# A nanobody against a sigma-70 region 4 domain

The starting design is a 126-residue nanobody that sits on a mostly helical surface of an RNA polymerase sigma-70 region 4 domain-containing protein from Candidatus Roizmanbacteria.

Target: MPNQTVGYFINFITKSPRLNPKEIDILVKRLKRKKLKSIGRKYKVTYERIRQIEKGALNKLGNKTIQKYLFGN

Starting design: EVQLVESGGGVVQPGGSLRLSCAASGFTFSDYQMYWYRQAAGIERELIASIGSDGSTNYVDSVKGRFTISRDNSENTMYLQMNSLRAEDTGLYYCAKAPDEGNLLRFLLDGGGDVWGQGTLVTVSS

Backbone model:
Amino acid sequence: MPNQTVGYFINFITKSPRLNPKEIDILVKRLKRKKLKSIGRKYKVTYERIRQIEKGALNKLGNKTIQKYLFGN
Amino acid sequence: EVQLVESGGGVVQPGGSLRLSCAASGFTFSDYQMYWYRQAAGIERELIASIGSDGSTNYVDSVKGRFTISRDNSENTMYLQMNSLRAEDTGLYYCAKAPDEGNLLRFLLDGGGDVWGQGTLVTVSS
């Protein structure tokens, strides 16, 4: 388990200067366990396109940022 | 097939030292962020340390200064040097491999590594 809550991570993502609003919305919905298909319907794209956006957004956060979240720094 | 095998656990007195090993196979070890977790009885698994492919390290405050994570990429092995052990360090210690890029969100939601070993038991008793 990460030592931080999902709510803490959502706050961290929402304040990220590296992500655009669409990326933030998608990540937050995924952290709230919304289905990829449901998100895809909102944006009128396939679930695979949503998965690709999710992957790119996580990549933009970068490993150093992810480790900072995991360890509360 | 990805496999992680922990070893080096044992029974020690408070203030003692142990060195844990995590032998990895089935993937390009040098490319991955690696983690140590521990689990005390009745408690959820706790992330305690990480080491990146670049050698960068992170620790939770409760082990900082006492534990040192390291890796030997030529031997596909990660280590955890544990010094100044306390009773609260008692538990089952697991190593974990970071997920591939596409699985990172599931890792963050589920709070664990993609692949786990069976763990190695550390008992600190007076």

All structures here are computed, so every effect on binding is a prediction, not a measurement. Numbering is sequential along each chain and follows no antibody scheme.

The binder's CDR3 loop lays L104, L105, F107, L108 and L109 across a largely hydrophobic patch that includes target F9, L31, L58 and L70. From CDR1 and CDR2, Q33, Y35 and S50 hydrogen bond to target Q67, while framework L47 rests on target L70 and F71. Each design is made from the best so far, called the parent.

## CDR3 along the target helices

The first design combines E101Y and L105Y. In the parent, E101 touches target K55 and hydrogen bonds to N59, while L105 lies against target R30, L31 and E54. The predicted effect is to reduce binding. No reliable pose emerges, so the idea that the rings are too bulky remains a guess. The starting design stays the parent.

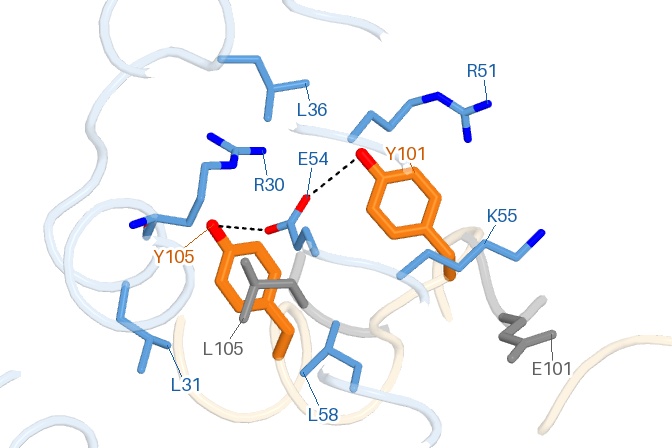
E101Y and L105Y near target R30, L31, E54 and K55, with old side chains gray, new ones orange and target residues blue. Dashes in these pictures mark polar contacts in a single prediction; the discussion ignores those that don't recur across predictions.

The next design changes the same residues, with the same contacts, through E101V and L105I, and adds R106K at a position with no stable target contact. Predicted affinity improves, and this becomes the parent. V101 and I105 both reach target L58, and binder L104 gains target I66. Compact, branched side chains plausibly cover this hydrophobic surface better, though no single change can take the credit.

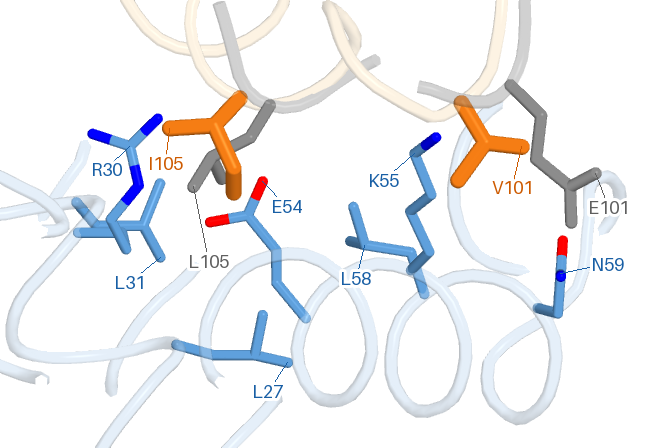
L105I and E101V beside target R30, L31, K55 and L58.

## Around target Q67 and L70

Q33L replaces a CDR1 glutamine that hydrogen bonds to target N63 and Q67. The change is expected to weaken binding greatly and is dropped. The binder cannot be placed with confidence. Leucine may give up the polar contacts without offering enough packing in return.

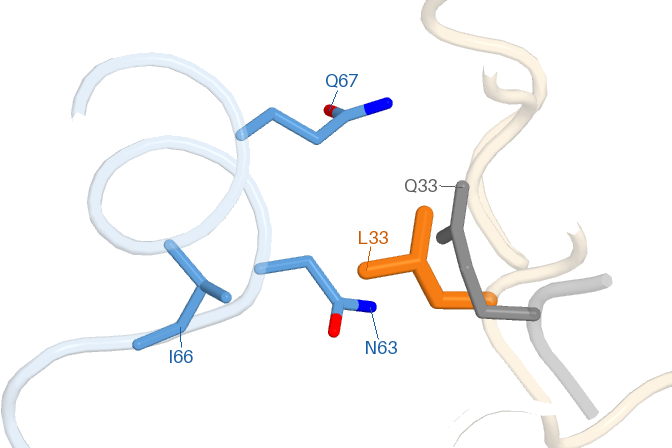
Q33L near target N63, I66 and Q67.

F107G removes the CDR3 ring that rests on target L70. This mutant should bind far less avidly than the parent, and is set aside with no dependable pose. Glycine both deletes hydrophobic surface and frees the backbone, and either could unsettle the loop.

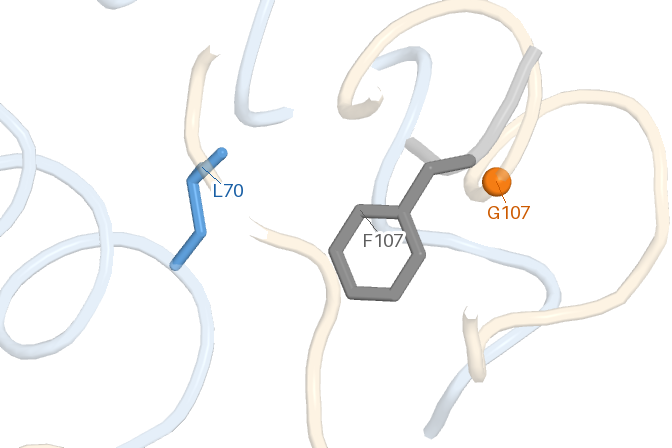
F107G beside target L70.

F107L changes that same ring, together with L109Y, where the leucine touches target V6, L31 and R33. Modelled engagement of the target wanes, so the parent stands. L107 reaches target I66 and L70, and Y109 hydrogen bonds to the backbone of target L31. However, binder V101 and I105 lose target L58, and binder D110 loses its salt bridge to target R33. Local gains seem to cost contacts along the rest of the loop.

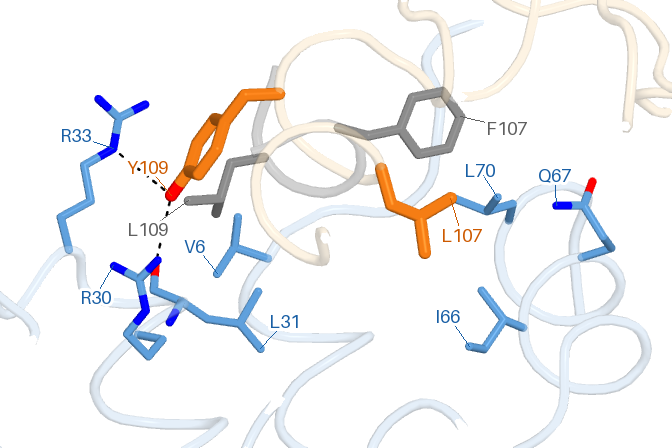
L109Y and F107L among target V6, L31, R33, I66 and L70.

S50T adds a methyl group to a CDR2 serine that hydrogen bonds to target Q67 and touches F71. Its computed effect is to reduce binding, and serine stays. T50 makes no lasting contact, and the pose shifts: binder Q33 leaves target N63 and Q67 for F71. There may be too little room here for a branched side chain.

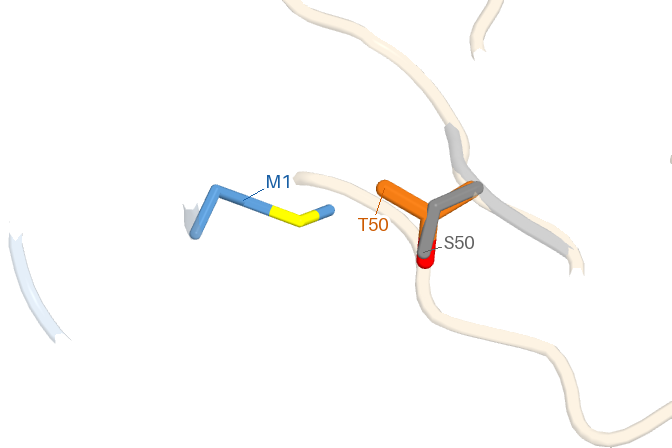
S50T with target M1, the old binder laid onto the new pose.

Q33W comes paired with Y59F. The glutamine hydrogen bonds to target N63 and Q67, while the CDR2 tyrosine only grazes target F71. Predicted affinity rises, and both changes enter the parent. W33 packs against target N63 and Q67, binder N58 gains a hydrogen bond to that Q67, and F59 remains peripheral. A broad indole may repay the lost hydrogen bonds where leucine could not, although this pair does not isolate it.

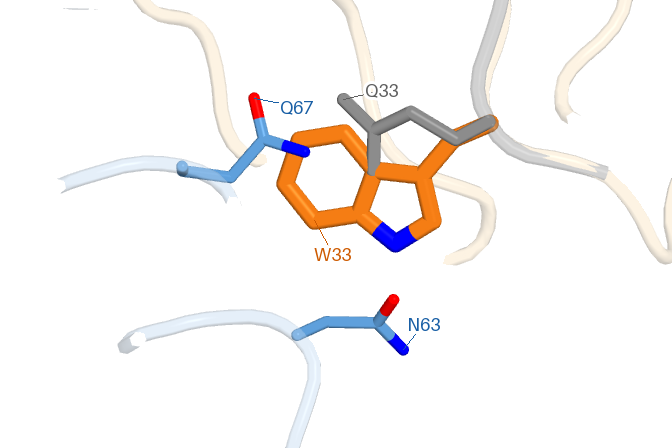
Q33W against target N63 and Q67.

## CDR3 on the hydrophobic patch, and its neighbors

S53T alters a CDR2 residue with no regular target contact, and L104W enlarges a leucine lying on target L58 and I66. Together they are expected to weaken binding, and neither is kept. T53 still finds no partner. W104 adds target L70 and a hydrogen bond to N63, but binder F107 loses that L70, and binder S50 and N58 lose their bonds to target Q67. The tryptophan may be displacing its neighbors.

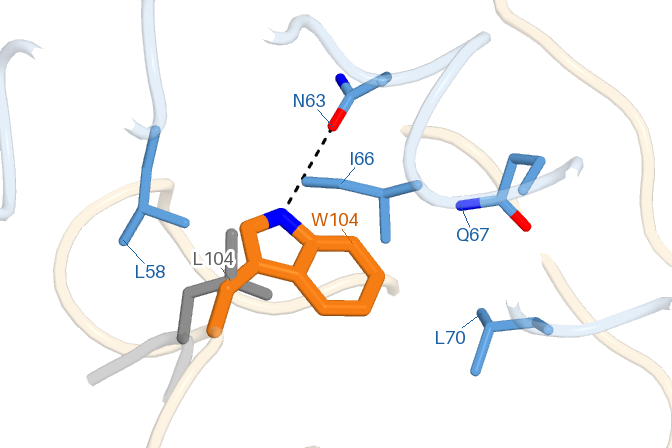
L104W among target L58, N63, I66 and L70.

W33Q undoes the tryptophan on target N63 and Q67, while L109A trims a leucine on target L31 and R33. The mutant should bind less avidly than the parent, which is retained. Q33 recovers its hydrogen bonds, but binder N58 loses its bond to target Q67, and A109 hardly reaches the target. Reduced packing at either position could be responsible.

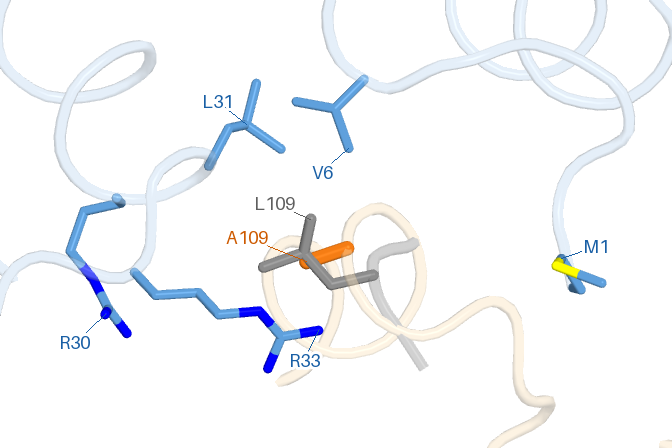
L109A near target V6, L31 and R33.

V101F and L108F put two rings into CDR3. V101 touches target K55 and L58; L108 touches target F9, I66 and Y69, with a backbone hydrogen bond to the last. Predicted engagement falls sharply, and both changes are discarded. F101 spreads over target L58, N59, N63 and I66, and F108 trades target Y69 for L70, which binder F107 loses. Crowding is possible, but the contacts do not explain so large a drop.

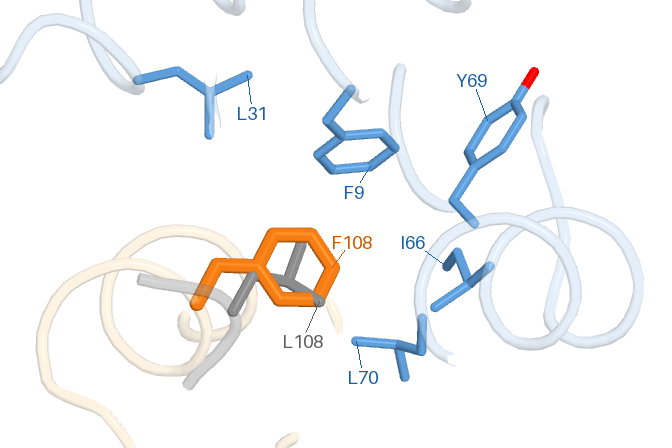
L108F among target F9, I66, Y69 and L70.

L104W now comes alone, again replacing the leucine on target L58 and I66. Its predicted effect is to reduce binding, so leucine stays. W104 extends to target L70, binder L47 and F107 both lose that residue, and binder N58 loses its bond to target Q67. The tryptophan is thus unfavorable without S53T, probably because it competes for surface already covered.

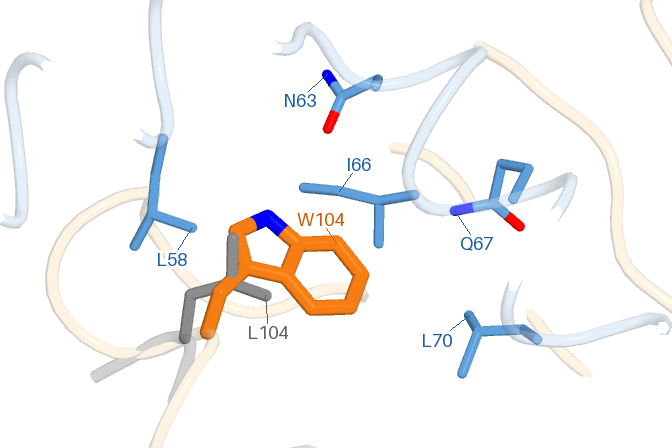
L104W on its own, beside target L58, I66 and L70.

N58S shortens a CDR2 residue that bonds to target Q67 and touches F71, while L104K puts a charge where leucine meets target L58 and I66. Computed affinity worsens greatly, and the parent is unchanged. No trustworthy pose results. Burying lysine against hydrocarbon is a likely cost, but it cannot be separated from the loss of the asparagine.

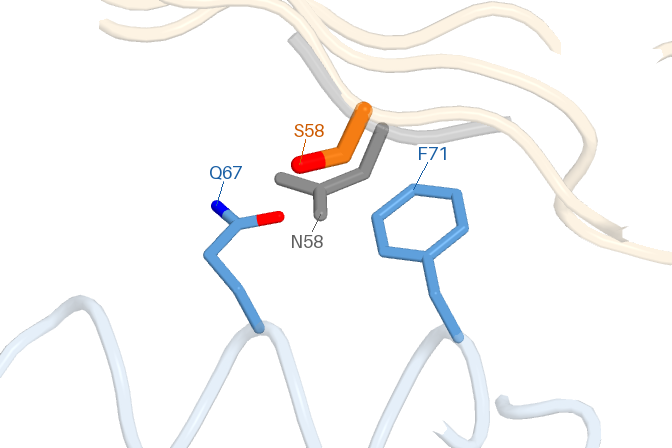
N58S near target Q67 and F71.

Y35H, L104I and L108N arrive together. Y35 bonds to target Q67 and touches L70, and the leucines between them cover target F9, L58, I66 and Y69. The combination is expected to weaken binding severely and is not carried forward. With the pose uncertain, a polar asparagine on the hydrophobic patch is only one suspect.

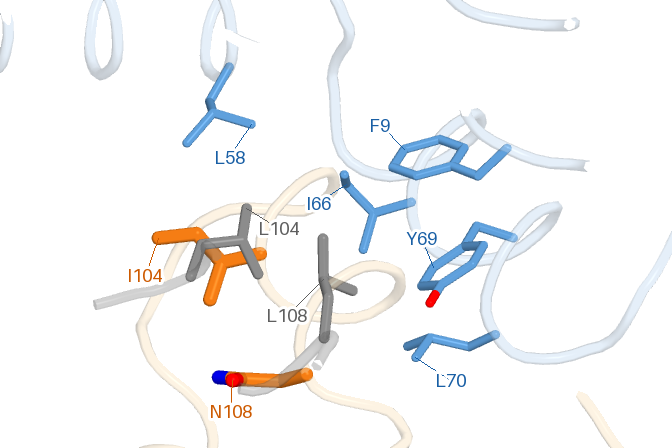
L108N and L104I near target F9, L58, I66 and Y69, the variant laid onto the parent's pose.

L108F returns at the leucine on target F9, I66 and Y69, now with D110T at the aspartate that pairs with target R33. This mutant should bind less avidly than the parent and is dropped. F108 keeps the leucine's packing partners and adds target L31, but T110 has no stable contact, and binder N58 loses its bond to target Q67. Lost polar contacts may outweigh the added packing, or the ring may fit poorly.

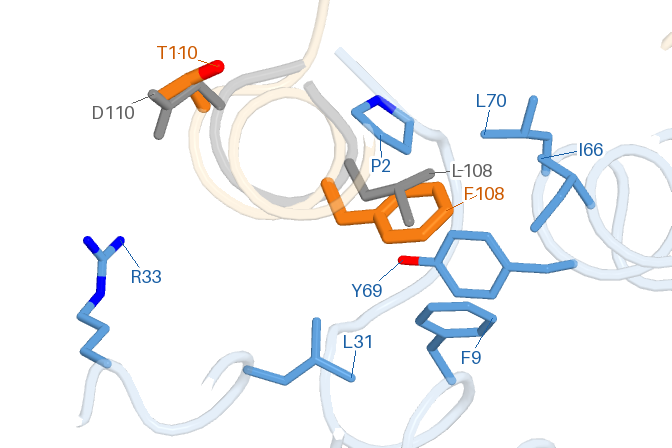
L108F and D110T with target F9, L31, R33 and Y69.

F59Y and V101E restore two starting residues. F59 just brushes target F71, and V101 lies on target K55 and L58. Modelled engagement weakens, so F59 and V101 remain. E101 forms a salt bridge with target K55 but leaves L58, while binder I105 loses target L31 and binder N58 its bond to target Q67. This suggests that an added charge pair need not make up for hydrophobic contact.

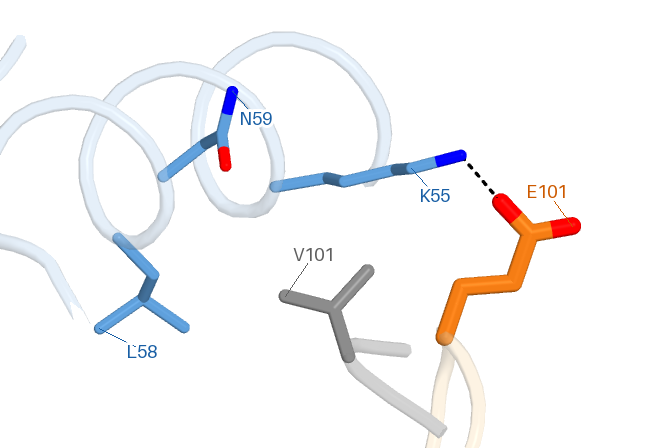
V101E beside target K55, L58 and N59.

## CDR1 and CDR2 at the target's C-terminal end

Y35L replaces the tyrosine that hydrogen bonds to target Q67 and rests on L70. The predicted effect is to improve binding, and this becomes the parent. The pose shifts, with L35 against target F71. Binder W33 leaves target N63, gaining K68, F71 and a backbone hydrogen bond to Q67. Binder L47 loses target L70, and binder S50 its bond to target Q67. The smaller side chain may let the nanobody settle more closely around the target's F71 ring.

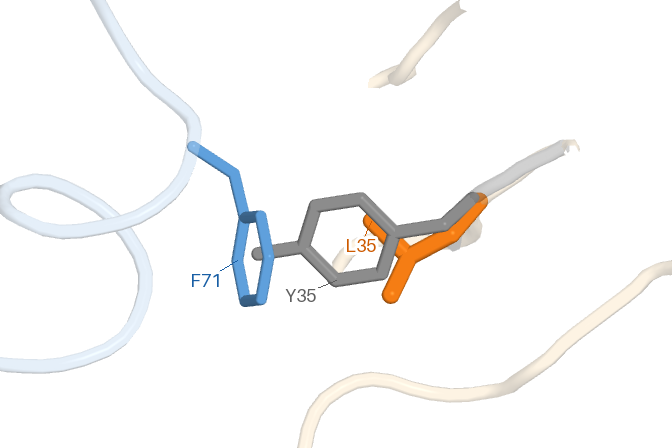
Y35L with target F71, the old binder laid onto the new pose.

Y32F, N58D and F59D are made on this parent. Y32 skims target N63 and Q67, N58 now lies on target M1 and G72, and F59 scarcely meets target M1. Predicted affinity worsens greatly, and the changes are rejected. No convincing pose is available to explain why, though adjacent negative charges could repel each other or be costly to bury.

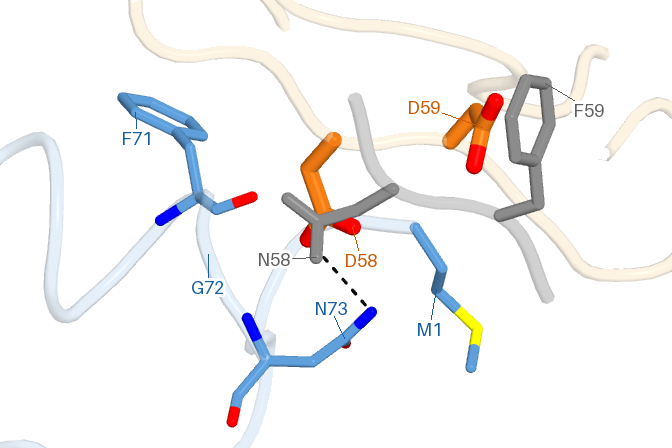
N58D and F59D near target M1, F71, G72 and N73.

## The interface as a whole

The best design carries Q33W, Y35L, Y59F, E101V, L105I and R106K. It is predicted to bind far better than the start, with moderate confidence in the modelled interface.

Final design: EVQLVESGGGVVQPGGSLRLSCAASGFTFSDYWMLWYRQAAGIERELIASIGSDGSTNFVDSVKGRFTISRDNSENTMYLQMNSLRAEDTGLYYCAKAPDVGNLIKFLLDGGGDVWGQGTLVTVSS

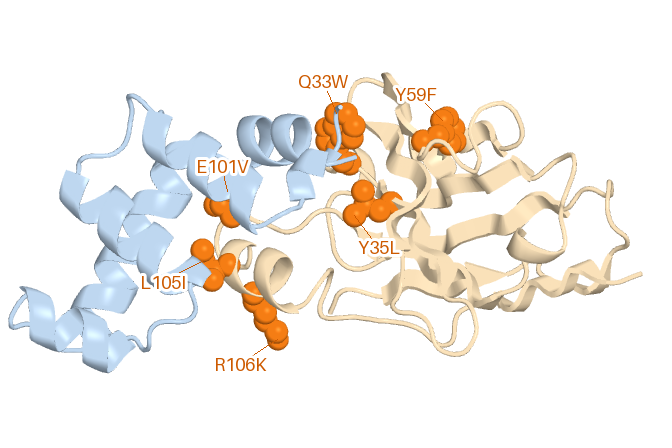
The final complex, with the target pale blue, the binder pale orange and side chains that differ from the start as orange spheres.

The predictions favor compact aliphatic side chains at binder 101, 104, 105, 108 and 109, covering target F9, L31, L58 and I66. They also favor keeping binder F107 on target L70 and F71, where glycine is very costly. Target F71 is a second focus, surrounded by a broad aromatic at binder 33, leucines at 35 and 47, and a small serine at 50 that bonds to its backbone. Other polar contacts include binder D100 with target N63, and the backbone of binder L109 with target R33. Binder F59 and K106 are carried along without evidence of their own benefit.

The predictions disfavor leucine at binder 33, threonine at 50 and tryptophan at 104. Less certainly, because the changes come in combinations, they disfavor rings, charges, polar groups or truncation at the aliphatic CDR3 positions, and acidic residues at 58 and 59. On this target, a side chain that gains contacts often does so at its neighbors' expense, so the favored residue is the one that fits alongside them.